The target is the NfeD-like C-terminal domain-containing protein from a Deltaproteobacteria bacterium.

Target sequence: MAIFESLANSLKVLAVGDRVKVTLRPEIGRFPNPMEGQITQKDDSGSFSLKTEHGIIRVSAGDILSITRLTVA

Starting minibinder sequence: SNPLVLNNNFSLEDIKQALREFIEFLRRNPGVRRAVRDRVGSLDAGMRFLRDVFMGSARRIAREQGKSVAEVRREIQRLLDRARAEAEAIL

This is the structural model for those sequences.
């Protein structure tokens, strides 16, 4: 159950408003990488919109190597 | 706060195992089955998520198996279609 449970949990832990640092797969060729921003939309398929300093970027789950939720004091 | 890690380095065997786990999760959880039946499009959204995640590994799998990326993507899609059909039979 570990693989599916890990994937299902990843869908649950991110919320609109969270600030994140996303590392994309290098073959996607997008910059900056990693990128930081705030989640502004999230759909049921795990894709989300990220508001960055340079605009709003759409991110799909398949593009991600890693994602970290950033803490706010 | 703990980092969230989304691992997109699945082998083909990992994908098969994850899909078996998905089906077993549906079989073991009547409340989940009810929720999926009650929410139009929820199975579709879940299957799109799994497809997007697993297709992220297609290039690596193709390299490891000496196959084209297109061939691997077709194989992954066949596995997803089979799992979808099995999920529908359980629901």
């Amino acid at each position: 159950m570990a693989i599916f449970e890990s994937l299902a949990n990843s869908l649950k832990v991110l919320a609109v408003g969270d600030r994140v640092k996303v590392t994309l797969r290098p073959e996607i060729g997008r910059f900056p990488n990693p990128m930081e921003g705030q989640i502004t939309q999230k759909d049921d398929s795990g894709s989300f919109s990220l508001k960055t300093e340079h605009g709003i970027i759409r991110v799909s789950a398949g593009d991600i190597l890693s994602i970290t939720r950033l803490t706010v004091a | 706060s703990n980092p969230l890690v989304l691992n997109n380095n699945f082998s083909l065997e990992d994908i098969k195992q994850a899909l078996r786990e998905f089906i077993e999760f549906l079989r073991r959880n009547p409340g989940v089955r009810r929720a999926v039946r009650d929410r139009v499009g929820s199975l579709d959204a879940g299957m799109r998520f799994l497809r997007d995640v697993f297709m992220g590994s297609a290039r690596r799998i193709a390299r490891e198996q000496g196959k084209s990326v297109a061939e691997v993507r077709r194989e992954i899609q066949r596995l997803l279609d089979r799992a979808r059909a099995e999920a529908e039979a359980i629901l």

All structures and effects on binding described here are computed predictions, not measurements.

The first trial puts methionine in place of the binder's Leu6, a strand residue resting against target Ile64, and asparagine in place of Ser57, which grazes target Arg25. Introduced into this binder, the mutations are predicted to improve binding, and both are kept. Met6 meets target Ser10 and Ile67 and forms a backbone hydrogen bond with the latter. Asn57 remains peripheral, so strand pairing may explain the gain, though neither mutation is tested alone.

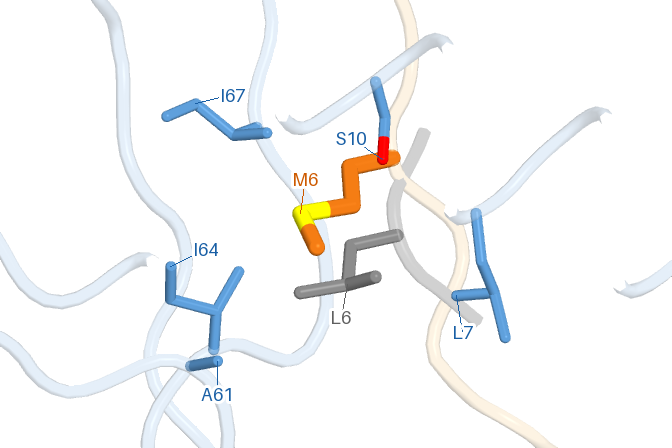
Methionine (orange) in place of Leu6 (gray), with target Ser10, Ile64 and Ile67 (blue). These views use one predicted model apiece and draw its polar contacts as dashes; the text follows the consensus of the predictions, so the two can differ.

The second trial puts proline in place of Asn9, a loop residue skimming target Arg25 and Leu65, and alanine in place of Phe22, which meets target Phe4 from the first helix. All told, the variant is predicted to bind far more weakly than the best design so far and is dropped. It cannot be placed reliably; lost aromatic packing or a constrained loop could be responsible.

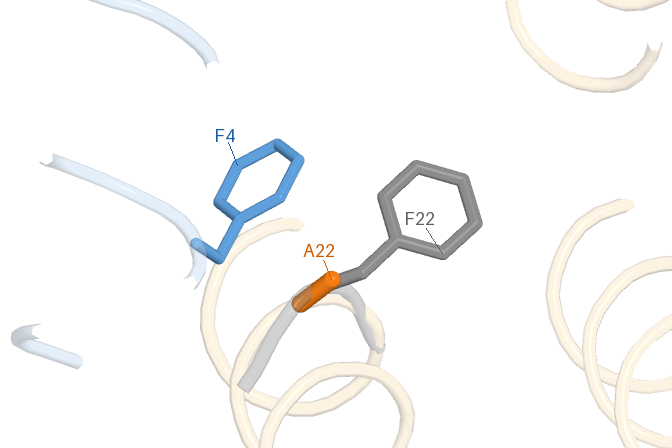
Alanine in place of Phe22, overlaid on the earlier pose beside target Phe4.

In the third trial, glutamine stands in place of Leu4, which brushes target Ile67 and Thr68, and leucine in place of Met6, which contacts target Ser10 and Ile67. According to the prediction, this variant binds worse, and it is set aside. Leu6 retains methionine's contacts, backbone bond included, and Gln4 stays peripheral, so the contacts do not explain the loss.

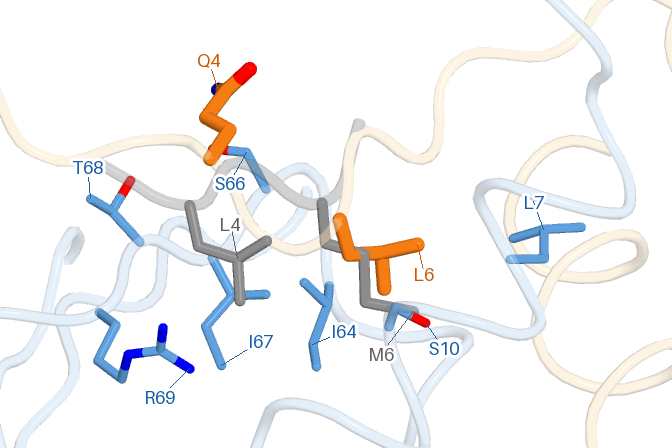
Leucine in place of Met6 and glutamine in place of Leu4, near target Ser10, Ile67 and Thr68.

The fourth trial puts isoleucine in place of Met6, beside target Ser10 and Ile67, and leucine in place of Phe49, which reaches from the third helix to target Leu7, Leu11, Ser45 and Ala61. Together they severely impair predicted binding and are discarded. No dependable complex emerges. Leucine may underfill the ring's site, or branched isoleucine may fit poorly.

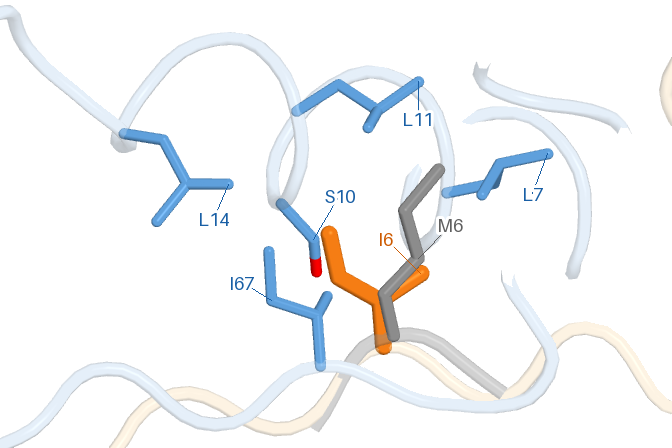
Isoleucine in place of Met6, near target Ser10 and Ile67.

The fifth trial introduces glutamine in place of both Asn8 and Gly56, whose backbones hydrogen-bond to target Arg25. Asn8, in the loop, also bonds to the target backbone at Ala61, Ile64 and Leu65. Overall, modelled binding is far weaker, and neither mutation stays. The pose is uncertain, but longer side chains might disturb these closely spaced bonds.

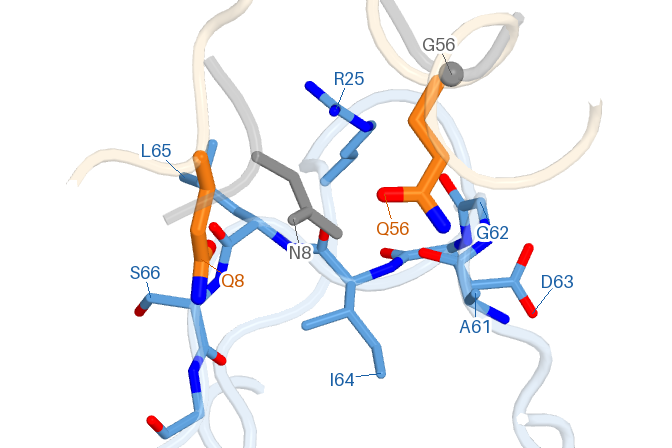
Glutamine in place of Asn8 and Gly56, overlaid on the earlier pose near target Arg25, Ala61 and Leu65.

The sixth trial has tyrosine in place of Phe22, against target Phe4, and phenylalanine in place of Arg59, against target Glu27. The prediction puts it below the best design so far, which stands. Both new rings keep the old partners. The cost may lie in adding a hydroxyl to a nonpolar contact or removing a positive charge near glutamate.

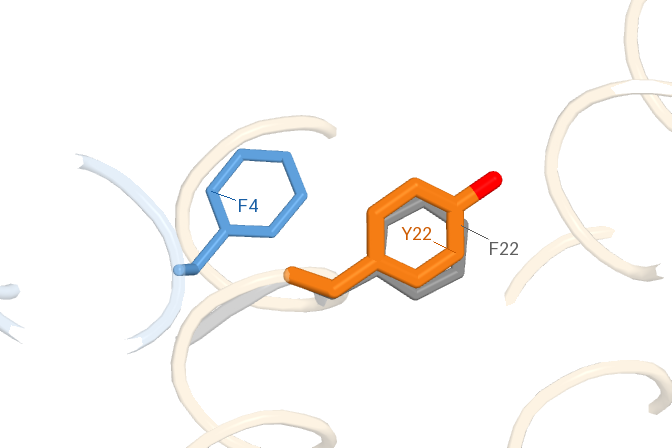
Tyrosine in place of Phe22, beside target Phe4.

The seventh trial combines tyrosine in place of Phe22, next to target Phe4, with leucine in place of Glu21, which hydrogen-bonds to the target backbone from Met1 to Phe4. In this binder, the pair is expected to impair binding greatly and is rejected. No clear pose results. Glutamate probably caps the start of the target's helix, accepting hydrogen bonds as leucine cannot.

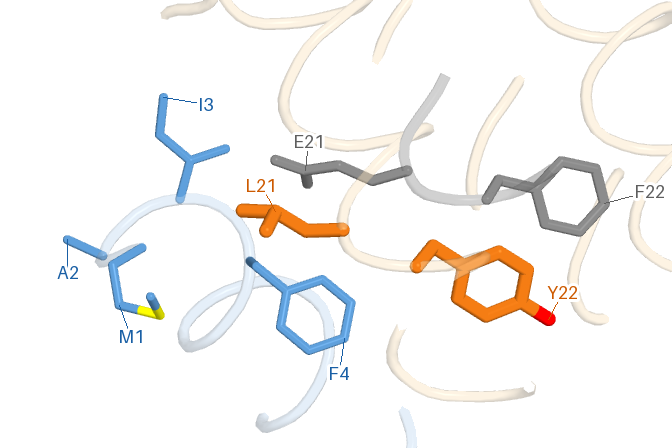
Leucine in place of Glu21 and tyrosine in place of Phe22, with target Met1 through Phe4.

The eighth trial puts glutamate in place of Met6, which contacts target Ser10 and Ile67, and serine in place of Phe25, another partner of target Phe4. All told, computed binding is much weaker, and the variant is dropped. Its position is unresolved, plausibly because two hydrophobic contact residues become polar at once.

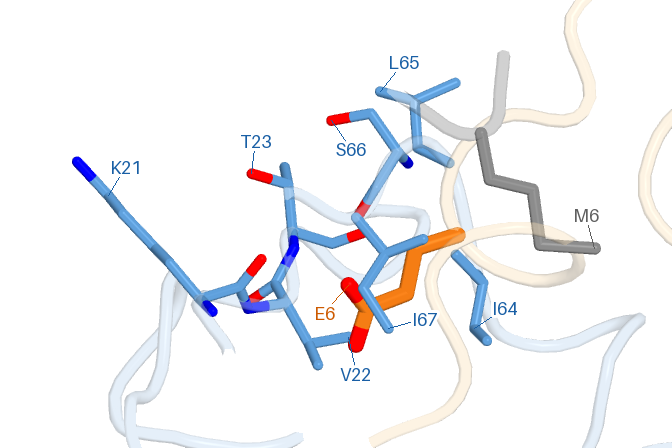
Glutamate in place of Met6, overlaid on the earlier pose near target Ile64 and Ile67.

The ninth trial sets tyrosine in place of both Asn9, at the fringe of target Arg25 and Leu65, and Phe22, against target Phe4. By the prediction, it binds far worse, and both mutations are discarded. There is no trustworthy pose to interpret. Every variant carrying Tyr22 loses ground, but always alongside another mutation.

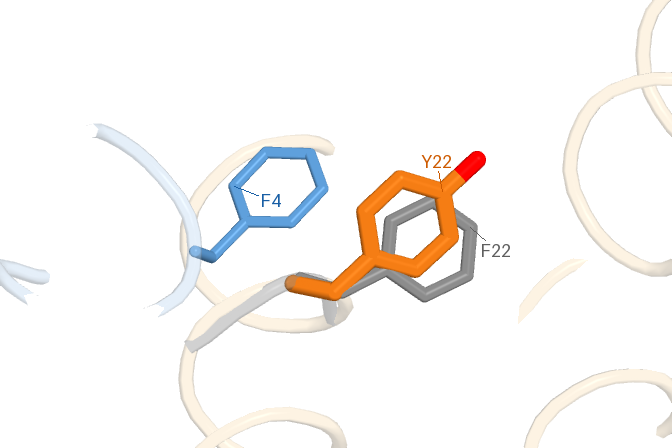
Tyrosine in place of Phe22, overlaid on the earlier pose beside target Phe4.

The tenth trial places asparagine in place of Leu4, lightly touching target Ile67 and Thr68, and serine in place of Asn57, lightly touching target Arg25. Introduced together, they sharply impair modelled binding and are not kept. The binder finds no settled position, a result that such marginal contacts do not explain.

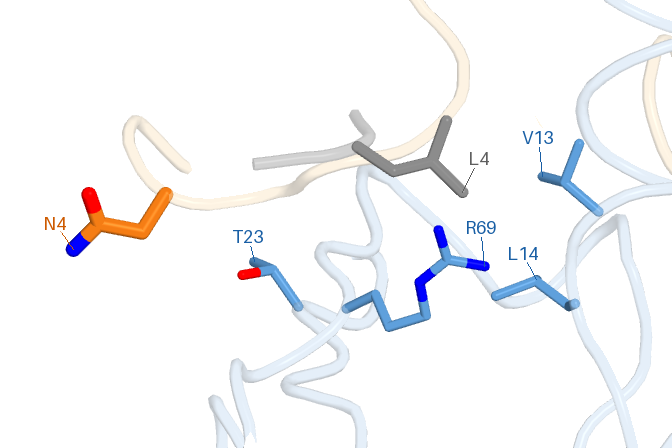
Asparagine in place of Leu4, overlaid on the earlier pose near target Val13, Leu14 and Arg69.

The eleventh trial puts arginine in place of Asn8, bonded to target Arg25, Ala61, Ile64 and Leu65, and in place of Leu50, which grazes target Leu7. On balance, predicted binding is far weaker, and the variant is abandoned. Its placement is unreliable; positive charges may be unwelcome near target Arg25 and the nonpolar Leu7.

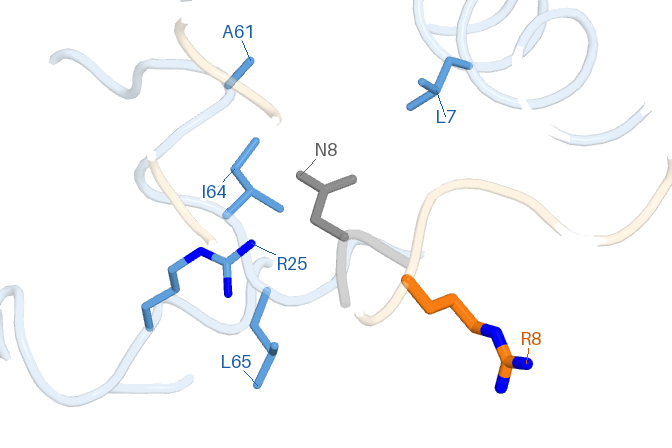
Arginine in place of Asn8, overlaid on the earlier pose near target Leu7 and Arg25.

The twelfth trial has serine in place of Pro3, which skims target Thr68 and Arg69, and methionine in place of Glu21, bonded to the target's first residues. The prediction is much worse than for the best design so far, which is retained. No convincing complex forms, perhaps because methionine lacks the capping carboxylate.

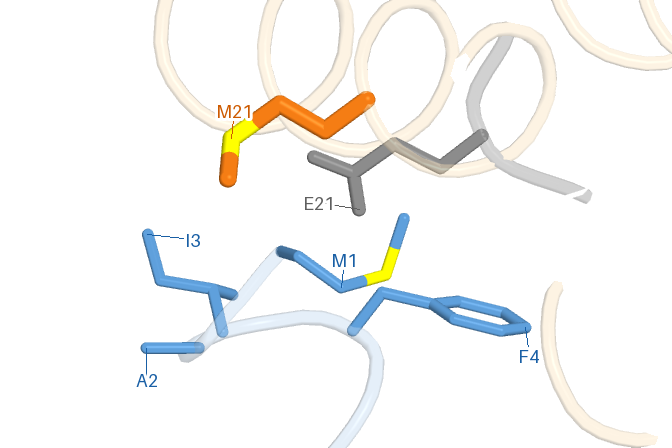
Methionine in place of Glu21, with target Met1 through Phe4.

The thirteenth trial puts phenylalanine in place of Glu21, at the target's amino terminus, and leucine in place of Phe49, against target Leu7, Leu11, Ser45 and Ala61. In this binder they are predicted to impair binding severely, and both are dropped. The pose is indeterminate. Losing either the helix cap or the aromatic packing could account for this.

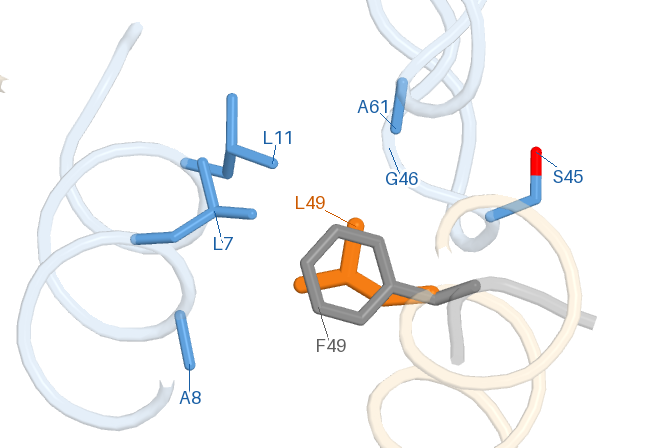
Leucine in place of Phe49, among target Leu7, Leu11, Ser45 and Ala61.

The fourteenth trial introduces aspartate in place of Glu21, the partner of the target's amino-terminal backbone, and methionine in place of Ala45, which adjoins target Asp44. All told, expected binding is far weaker, and neither is kept. With no reliable pose, the cause stays open: aspartate may be too short despite its charge, or methionine too bulky.

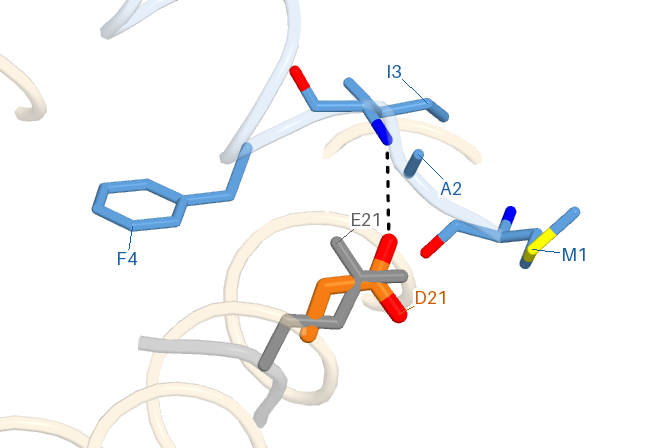
Aspartate in place of Glu21, with target Met1 through Phe4.

The fifteenth trial puts tyrosine in place of Asn8, bonded to target Arg25, Ala61, Ile64 and Leu65, and lysine in place of Arg48, against target Ser45. According to the prediction, this variant binds far better, and it becomes the best design so far. Tyr8 keeps the backbone bonds to target Arg25 and Leu65, lies against Leu7 and Ile64, and hydrogen-bonds to Ser10. The binder's Met6 shifts its packing from target Ile67 to Ser6 and Leu7, while Lys48 keeps arginine's contact. A ring that covers nonpolar surface and offers a hydroxyl plausibly helps, although the two mutations are not separated.

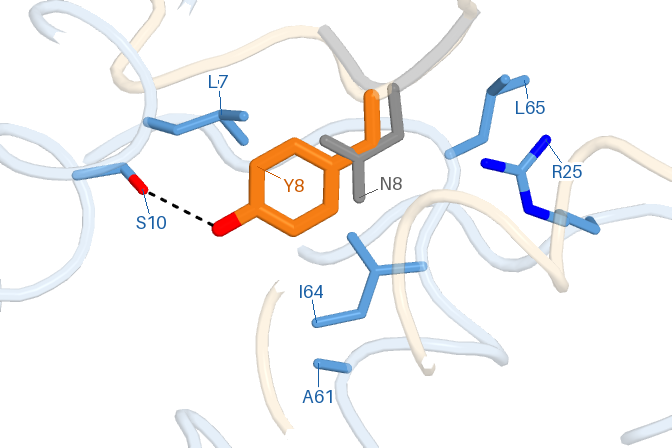
Tyrosine in place of Asn8, among target Leu7, Ser10, Arg25, Ile64 and Leu65.

The sixteenth trial has leucine in place of Phe10, a loop residue covering target Ile3 and Leu7, and glutamate in place of Phe49, whose target partners include Leu7, Leu11 and Ala61. Together they greatly impair computed binding and are rejected. No pose is secure. Burying a carboxylate in this largely nonpolar site is probably costly, and Leu10 may cover less surface.

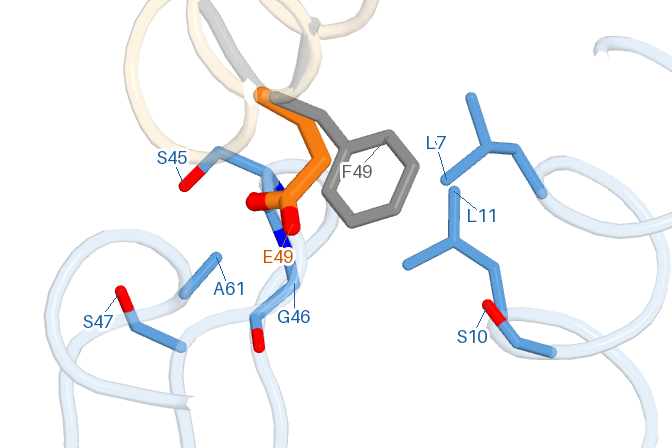
Glutamate in place of Phe49, overlaid on the earlier pose among target Leu7, Leu11 and Ala61.

The seventeenth trial puts serine in place of Ala45, beside target Asp44, and glutamate in place of Lys48, beside target Ser45. Overall, the variant is predicted to bind more weakly and is set aside. Both contacts persist, so the penalty may be electrostatic, with Glu48 bringing negative charge near target Asp44.

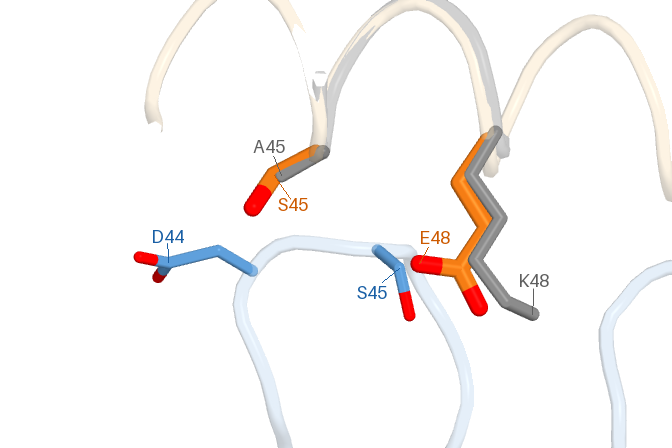
Serine in place of Ala45 and glutamate in place of Lys48, beside target Asp44 and Ser45.

The eighteenth trial makes one mutation, phenylalanine in place of Val40, a second-helix residue with no consistent target contact. The prediction has it binding better than the best design so far, and it is carried forward. Phe40 reaches target Phe4 and Leu11, apparently spanning a gap that valine cannot. The binder's strand also adjusts: Leu4 gains a backbone bond with target Arg69 as Val5 loses one with target Ile67.

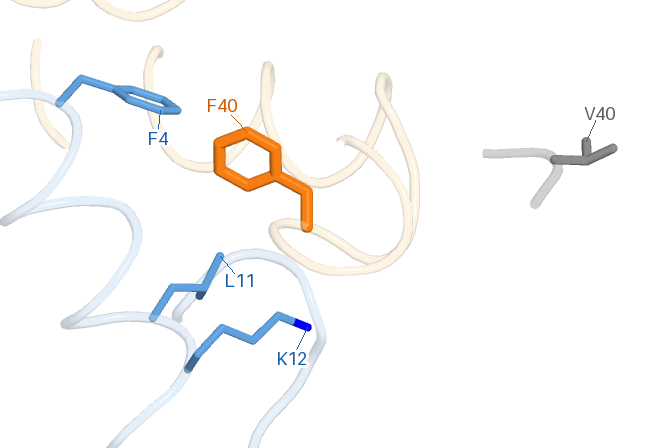
Phenylalanine in place of Val40, with the old binder overlaid on the new pose, near target Phe4, Leu11 and Lys12.

The nineteenth trial puts histidine in place of Tyr8, which lies against target Leu7, Ser10, Ile64 and Ile67, and threonine in place of Leu50, which brushes target Leu7. Introduced into this binder, they strongly impair predicted binding and are discarded. His8 preserves the hydrogen bonds but loses packing against target Leu7, Ser10 and Ile67. This suggests that the larger ring matters, though Thr50 may also contribute.

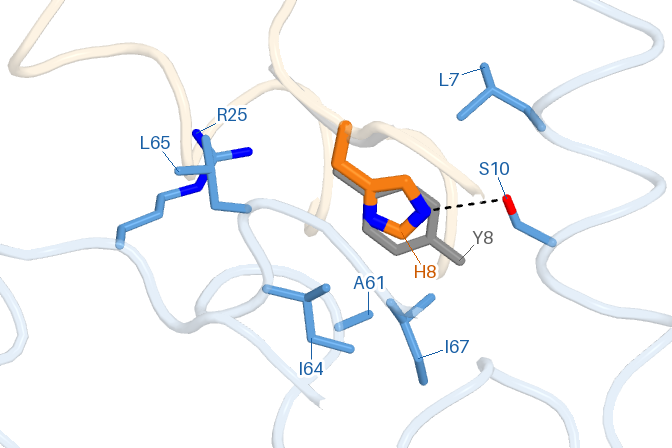
Histidine in place of Tyr8, among target Leu7, Ser10, Ile64 and Ile67.

The best design overall comes from the eighteenth trial and is predicted to bind far better than the starting design. It carries Met6, Tyr8, Phe40, Lys48 and Asn57.

Final sequence: SNPLVMNYNFSLEDIKQALREFIEFLRRNPGVRRAVRDRFGSLDAGMKFLRDVFMGNARRIAREQGKSVAEVRREIQRLLDRARAEAEAIL

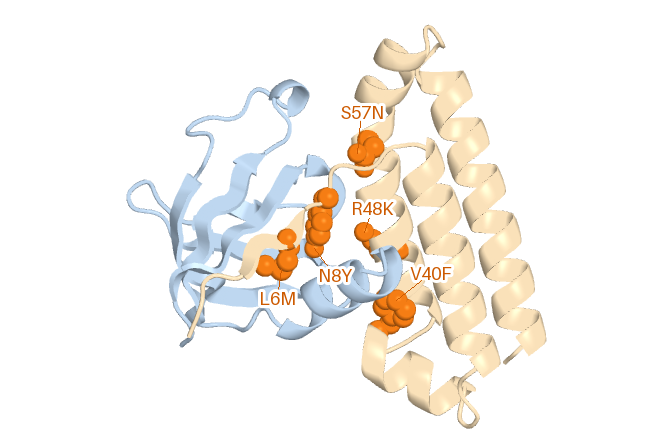
The final complex, with the target pale blue, the binder pale orange and side chains that differ from the start as orange spheres.

The predictions favor a binder that surrounds the nonpolar face of the target's amino-terminal helix with aromatic rings. Binder Phe10 covers target Ile3 and Leu7, binder Phe22, Phe25 and Phe40 gather around target Phe4, and binder Phe49 meets target Leu7 and Leu11. At binder position 8 they favor tyrosine, which combines packing with a hydrogen bond to target Ser10. Around this core, they favor glutamate at position 21 to cap the target helix, a strand bearing nonpolar Leu4 and Met6 that pairs with target Arg69 and Ile67, and backbone bonds from positions 8 and 56 to target Arg25. Near target Asp44, the preferred binder residues are a small Ala45 and a positive side chain at 48.

The predictions disfavor shrinking the aromatic residues or making the phenylalanines polar, replacing the binder's Glu21, and putting negative charge at binder positions 6, 48 or 49. These cautions all come from paired mutations, so the cost of any single change remains an inference.